# Reading a thioesterase surface through minibinder mutations

A phenylalanine sits on a loop of the target, between an arginine and an isoleucine, offering its aromatic ring to a would-be partner. The protein is a predicted Ruminococcus thioesterase involved in non-ribosomal peptide biosynthesis, and its partner here is a helical minibinder of 79 residues.

Target sequence: MVLFFLPHAGGSAKSYCTFKRYLPRDLKVVPMELSGRFIRSGEPLLTEVSACVADLIQTHRLLLEQEPYALFGHSMGTLLAAELIRQTRTAGLPTPRHAFMSGRCAPCDGTRMLNADHLSDEELVQFFAQGGLSTAIPDTDPELRRMLNRILCTDVRMADRFALTPEEAPFGCDITVLYGKEDHILRNVDLRGWDRFTGGKCDYFGFSGGHFFFAQHLKEICGLITERIC

Starting binder: GLSNEEKLEILREKVKELKKAVDKMKSLEEAEKYYEMLREIYIEAIELWAEIDDDKEFENEILFPIFRIVRRIFEFKAR

Computed backbone of the complex, before any changes:
Amino acid sequence: MVLFFLPHAGGSAKSYCTFKRYLPRDLKVVPMELSGRFIRSGEPLLTEVSACVADLIQTHRLLLEQEPYALFGHSMGTLLAAELIRQTRTAGLPTPRHAFMSGRCAPCDGTRMLNADHLSDEELVQFFAQGGLSTAIPDTDPELRRMLNRILCTDVRMADRFALTPEEAPFGCDITVLYGKEDHILRNVDLRGWDRFTGGKCDYFGFSGGHFFFAQHLKEICGLITERIC
Amino acid sequence: GLSNEEKLEILREKVKELKKAVDKMKSLEEAEKYYEMLREIYIEAIELWAEIDDDKEFENEILFPIFRIVRRIFEFKAR
């Protein structure tokens, strides 16, 4: 069994490797790092969710074909997961045994966290910093800061543009939705849109905390994961 | 086996040595070799990161230096 992690906007998929501490040793944890960042910074920075997912399928194709797997996506990562299910079904590839959708409403509900097309890069960076939606960047490395800010803004804009209907991406698996009870980006959205993507179970689990609530509940969340895919 | 602190020190030295090599690289062949070595170091780093609690120290001392080296390698290759 493989558990793929799909990252939030501006983040590294590798940051989810902390989940391994509380998961069974025989569960293979595989972070899906997007092109154009971190260890992949020599490759093009992609600007559409569909292009990012096509790249991820190509780079992980052997595991996707050879192993049963589940997906864990957080924030933008939920959009990447939904699009991955769409593209794998269209290509006749195996689809996941379970989908964990963390910290975002379904892409069919159309509600934008931002109208990002009307904001400058500086405004987006400031909005995410003030909202606790990104991590601090060292002041002593302006080149790294510029790189991380460019990645963040690209990701936020492509996530804001992305939409997907249940008809385009029917899930052949159960869904577990995770969210922070104090996550302000979810204040005015209905998480129940995820129900529409599966004919199976769609369960919802709220935790204390904001957008990165999972850092405070890692042991319990890994228990939920283990229960559903192991 | 090695303690997590011993593993962390080994990683610091590997990153430091590779940075010195990348600073002196002269060819695309060297750049590709150093990128492959860096990918191996990155795998070791990610495995250790899963076992420690201090994310900020690890990011600042190991991961951000690795990402700066990756960027330098690919800026060199783009010339």

Every structure and effect below is computed rather than measured, by comparing how a model rates the predicted interfaces. Each round mutates the parent, the best binder so far.

## Round 1: What does Trp49 to Val do?

Trp49, in the binder's second helix, rests against the target's Lys14 and Ser15. With valine, the design is more likely to bind, by the model, and becomes the parent. Val49 only grazes target Lys14, Cys17 and Thr18, but binder Arg39 now meets target Ile39, and binder Phe64 meets target Leu148. Removing the bulky ring may let the helices settle closer elsewhere.

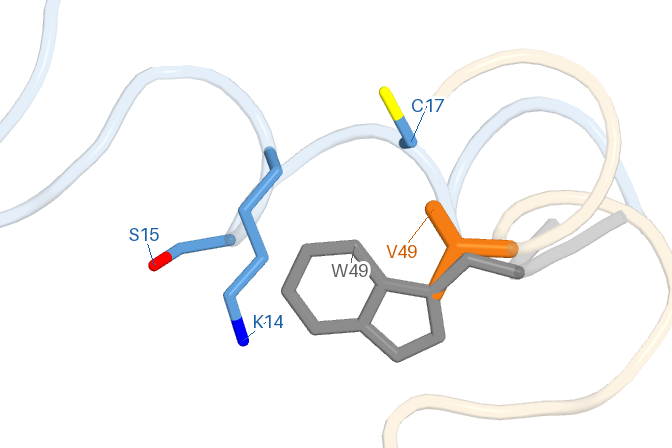
Trp49 to Val beside Lys14, Ser15 and Cys17, with the old side chain gray, the new one orange and target residues blue. In every panel, a dashed line is a polar contact in that particular model; the text follows the consensus of the predictions, so the two can differ.

## Round 2: What follows from Tyr42 to Phe, Asp54 to Lys and Phe74 to Leu?

Binder Tyr42 lies against target Ile39, and binder Phe74 against target Gly42, while the loop residue Asp54 has no steady partner. The model finds this design far less likely to bind, so the parent stays. It cannot place the binder with confidence. A lost hydroxyl, a reversed charge or a lost ring could each be responsible.

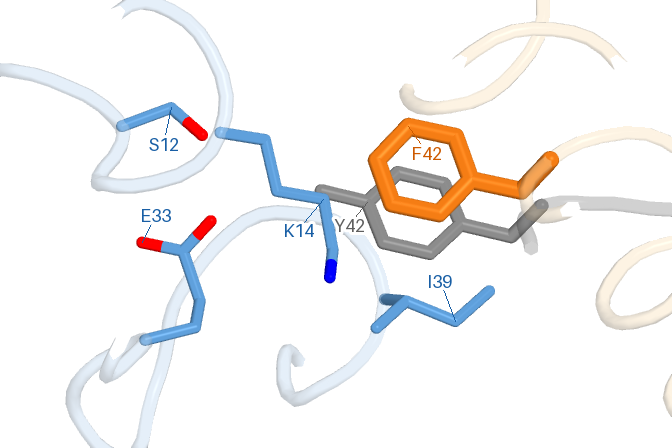
Tyr42 to Phe, with target Ser12, Lys14, Glu33 and Ile39.

## Round 3: Does Tyr35 to Phe matter?

Tyr35, in the binder's second helix, hydrogen-bonds to the backbone of target Ile39. Predicted binding is about unchanged, and tyrosine stays. Phe35 merely brushes Ile39, while binder Phe67 gains contact with target Leu148. The hydrogen bond seems dispensable, or the new packing offsets its loss.

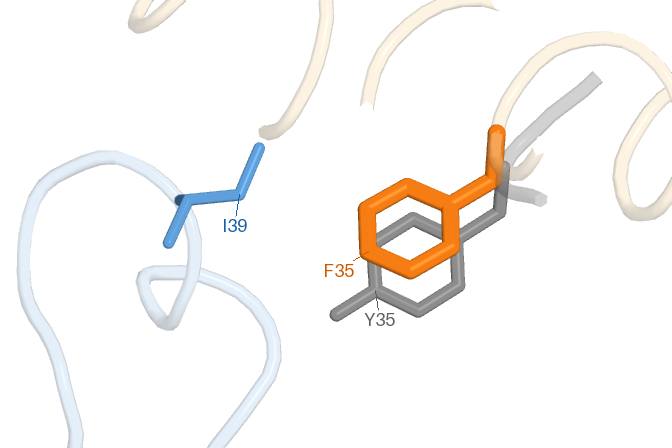
Tyr35 to Phe beside target Ile39.

## Round 4: What about Asp53 to Asn, Asp54 to Asn and Arg71 to Tyr?

Binder Asp53 forms a salt bridge with target Arg21, and Asp54 has no lasting contact. Arg71, in the third helix, pairs with target Glu143 and leans on Met147. Binding becomes far less likely, by the model, and the mutations are dropped. Asn53 hydrogen-bonds to Arg21 and Tyr71 lies against Glu143 and Met147, but neither supplies a charge. Binder Phe64 also leaves target Leu148. The lost charge pairing is a plausible cause, though no mutation is isolated.

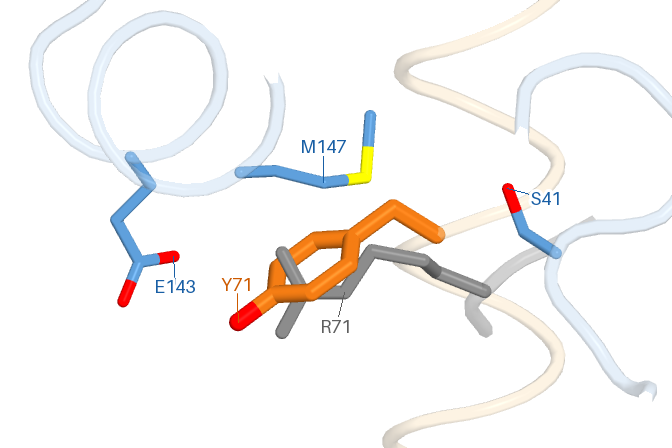
Arg71 to Tyr, with target Ser41, Glu143 and Met147.

## Round 5: How do Ala50 to Gln, Arg71 to Lys and Glu75 to Asp fare?

Binder Ala50 barely reaches target Cys17, Lys20 and Arg21. Arg71 still engages target Glu143 and Met147, and Glu75 has no steady partner. The model judges the trio more likely to bind, making it the parent. Gln50 packs against Lys20, Lys71 retains Met147 without the salt bridge, and Asp75 remains free. Binder Asp53 and Asp55 gain hydrogen bonds to target Tyr22 and Ser15, respectively. Glutamine's longer reach may help, but the credit belongs to the set.

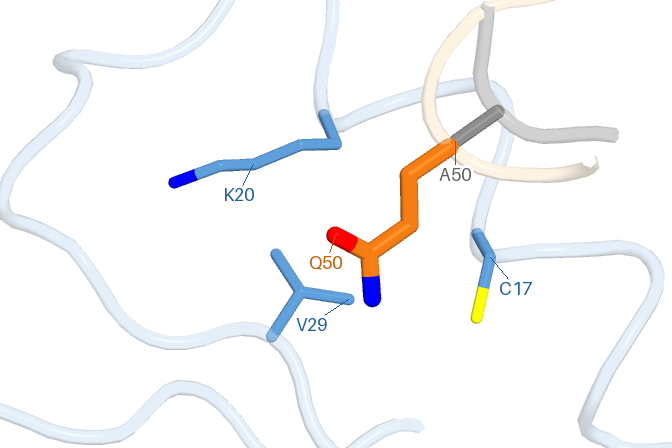
Ala50 to Gln near target Cys17, Lys20 and Val29.

## Round 6: What comes of Ile52 to Met?

Ile52, in a binder loop, skims the target's Thr18 and Arg21. Methionine makes binding more likely, by the model, and is carried forward. It touches the same residues just as lightly, so local contacts do not explain the gain. Farther away, binder Arg68 picks up target Met147.

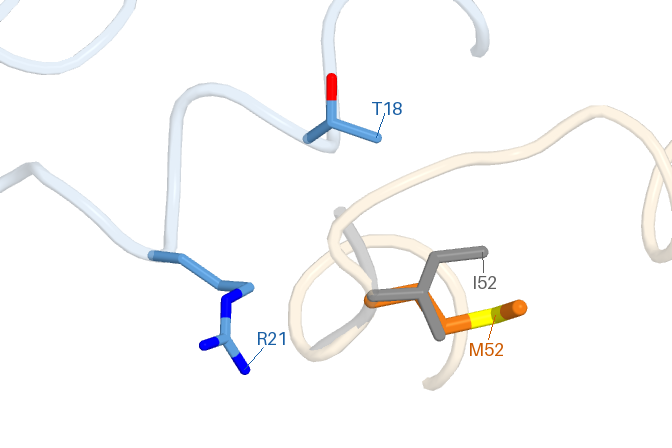
Ile52 to Met near target Thr18 and Arg21.

## Round 7: Where do Ala21 to Gly, Ile43 to Asp and Arg68 to Met lead?

Binder Ala21 and Ile43 have no steady hold on the target. Arg68, in the third helix, forms salt bridges with target Asp141 and Glu143 and packs against Glu143, Leu144 and Met147. By the model, this design is more likely to bind, and it takes over as parent. Met68 keeps the packing without the charge, Gly21 and Asp43 stay out of contact, and binder Glu51 loses a backbone hydrogen bond to target Arg21. A nonpolar chain may suit Leu144 and Met147, although the other mutations could contribute.

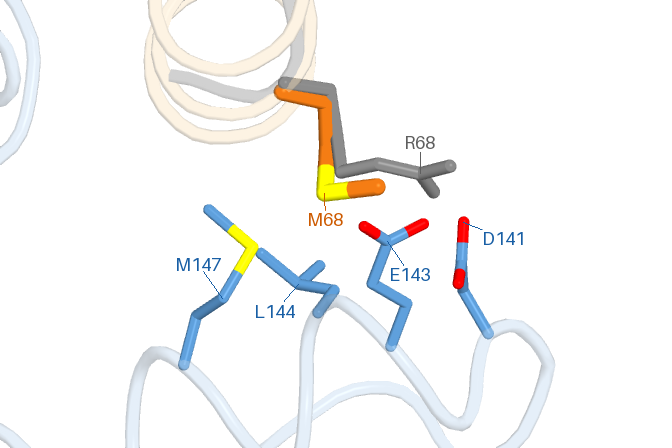
Arg68 to Met, with target Asp141, Glu143, Leu144 and Met147.

## Round 8: What does Asp53 to Leu change?

From its loop, binder Asp53 makes a salt bridge to target Arg21 and a hydrogen bond to Tyr22. The leucine version is less likely to bind, by the model, and is set aside. Leu53 rests on Arg21 but can form neither polar interaction, which probably accounts for the decline.

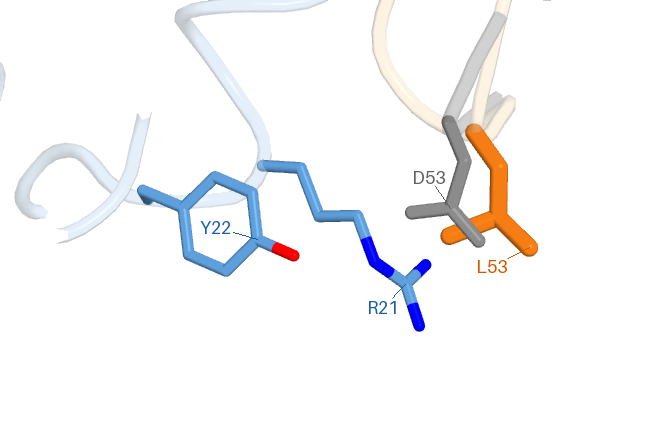
Asp53 to Leu beside target Arg21 and Tyr22.

## Round 9: And Asp53 to Trp?

The same binder aspartate, paired with target Arg21 and Tyr22, now gives way to a large ring. The modelled likelihood of binding falls sharply, so aspartate stays. Trp53 only grazes target Thr18, binder Tyr42 loses its hydrogen bond to target Lys14, and binder Asp55 leaves target Ser15. Bulk seems to compound the loss of charge by disturbing other contacts.

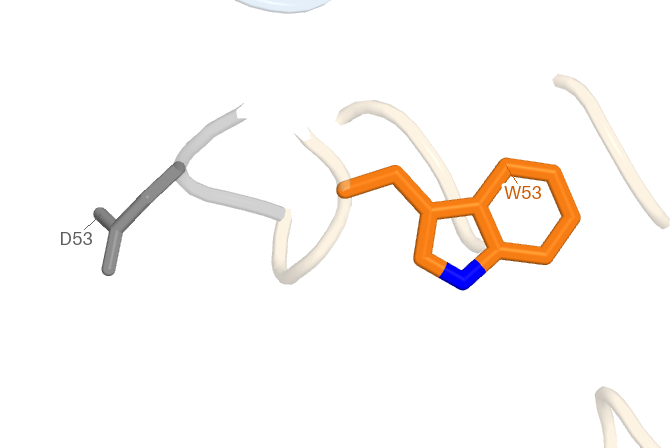
Asp53 to Trp, with the old binder laid onto the new pose and no target residue near enough to draw.

## Round 10: What happens with Phe64 to Asp?

Phe64, in the binder's third helix, nestles among target Phe38, Pro138, Leu144 and Leu148. The model finds binding about as likely as before, and the parent is retained. Asp64 has no steady contact, and the pose shifts: binder Tyr42 and Ile46 leave target Lys14, while Tyr42 finds Cys17, Pro31 and Phe38. The rearrangement may compensate, so this does not show that the nonpolar patch accepts a charge.

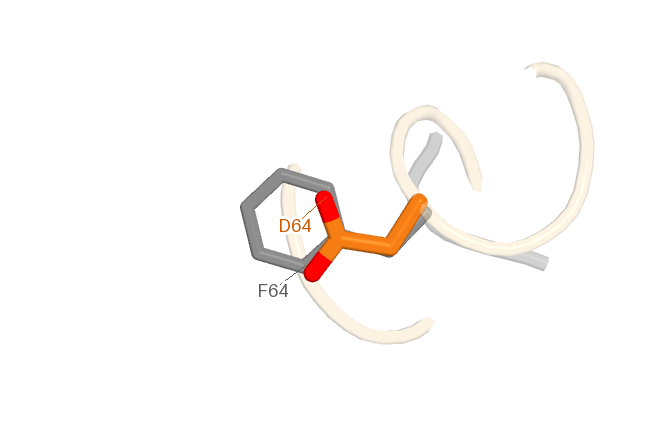
Phe64 to Asp, with the old binder overlaid on the new pose and no target residue close enough to show.

## Round 11: How does Leu63 to Glu compare?

Binder Leu63, also in the third helix, lies on target Phe38. Predicted binding hardly moves, and leucine stays. Glu63 keeps that contact, hydrogen-bonds to target Ser12 and forms a salt bridge with Lys14. However, it approaches the negative target Glu33, and binder Glu59 loses its hydrogen bond to target Ser15. Gains and costs appear to cancel.

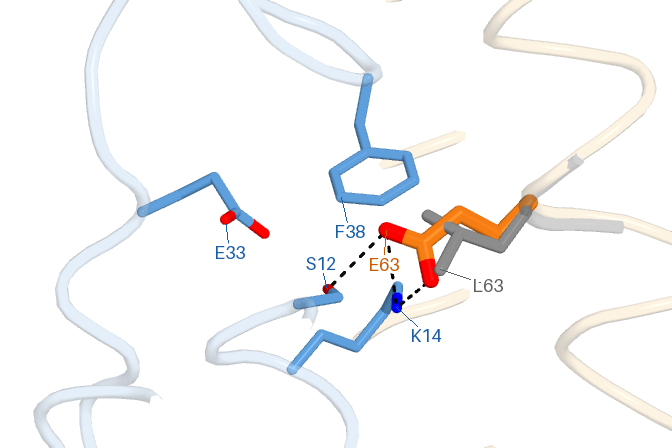
Leu63 to Glu among target Ser12, Lys14, Glu33 and Phe38.

## Round 12: What results from Gln50 to Tyr, Phe67 to Leu and Val70 to Phe?

Binder Gln50 rests on target Cys17 and Lys20. Binder Phe67 sits among target Arg37, Phe38, Ser41, Met147, Leu148 and Ile151, while Val70 touches target Ile39 and Ser41. This combination is much less likely to bind, by the model, and is discarded. No reliable pose emerges. Shrinking Phe67 may leave a gap and the new rings may crowd the surface, but these effects cannot be separated.

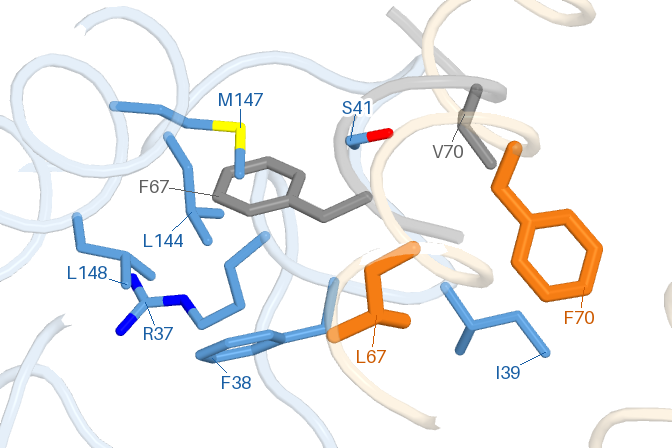
Phe67 to Leu and Val70 to Phe, with target Arg37, Phe38, Ile39, Ser41, Leu144, Met147 and Leu148.

## Round 13: What effect has Leu38 to Asn?

Leu38, in the binder's second helix, presses against target Ile39. The model rates asparagine far less likely to bind, leaving the parent in place. Asn38 scarcely touches Ile39, and binder Tyr35 loses its backbone hydrogen bond there. Since that bond is expendable in round 3, lost nonpolar packing is the likelier cause.

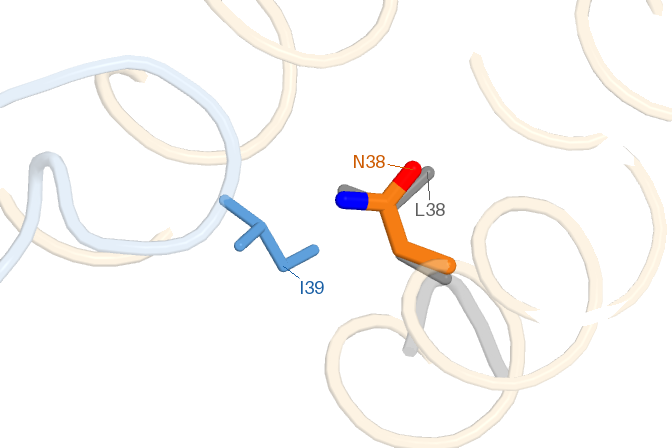
Leu38 to Asn beside target Ile39.

## Round 14: What does Glu51 to Tyr bring?

Glu51, near the end of the binder's second helix, lightly touches target Arg21. With tyrosine, binding is far less likely by the model, so glutamate remains. Tyr51 brushes target Arg21 and Arg25. Binder Ile46, Glu47 and Gln50 gain contacts, including a salt bridge from Glu47 to target Lys20, but binder Asp55 and Val70 lose target Ser15 and Ser41, respectively. A negative charge may suit this arginine-rich edge even without close pairing.

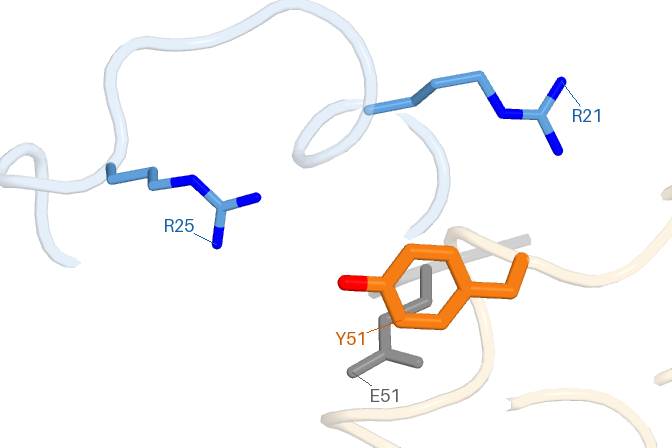
Glu51 to Tyr near target Arg21 and Arg25.

## Round 15: How do Gln50 to Phe, Met52 to Ile and Lys56 to Asp play out?

Binder Gln50 contacts target Cys17 and Lys20, Met52 skims target Thr18 and Arg21, and Lys56 grazes target Ala136. The model makes this design much less likely to bind, and the parent stands. Phe50 keeps only Lys20, Ile52 and Asp56 have no steady partners, and binder Asp55 leaves target Ser15. Undoing round 6 may contribute, as may the ring or the charge reversal.

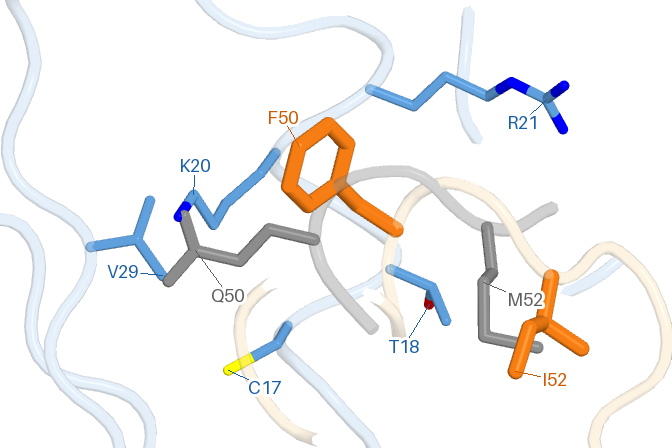
Gln50 to Phe and Met52 to Ile, with target Cys17, Thr18, Lys20, Arg21 and Val29.

## What does this target want?

The best design comes from round 7. It carries Ala21 to Gly, Ile43 to Asp, Trp49 to Val, Ala50 to Gln, Ile52 to Met, Arg68 to Met, Arg71 to Lys and Glu75 to Asp. By the model, it is far more likely to bind than the starting binder, with a confidently predicted interface.

Final binder: GLSNEEKLEILREKVKELKKGVDKMKSLEEAEKYYEMLREIYDEAIELVQEMDDDKEFENEILFPIFMIVKRIFDFKAR

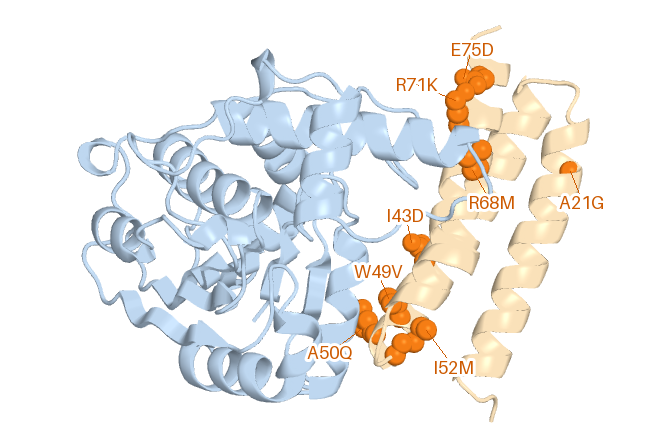
The final complex, with the target pale blue, the binder pale orange and side chains that differ from the start as orange spheres.

The predictions favor nonpolar cover for the target's Phe38 and Ile39 loop and the neighboring Leu144, Met147 and Leu148. Binder Leu38 has the clearest support. Phe67, Met68 and Val70 also pack here but are never tested alone, while Leu63 and Phe64 can be replaced at little predicted cost. At the rim, binder Lys71 pairs with target Glu143 in the final model.

Along the target helix from Lys14 to Tyr22, the predictions favor compact Val49, flexible Met52 and acidic Glu51 and Asp53 on the binder. Binder Tyr42 and Asp55 supply hydrogen bonds to target Lys14 and Ser15, contacts lost in some poorly rated designs. The model disfavors polar asparagine at binder position 38, removal of the charge at 53, and bulky rings at 49, 51 and 53. Rings at 50 are also suspect, though they appear only alongside other mutations.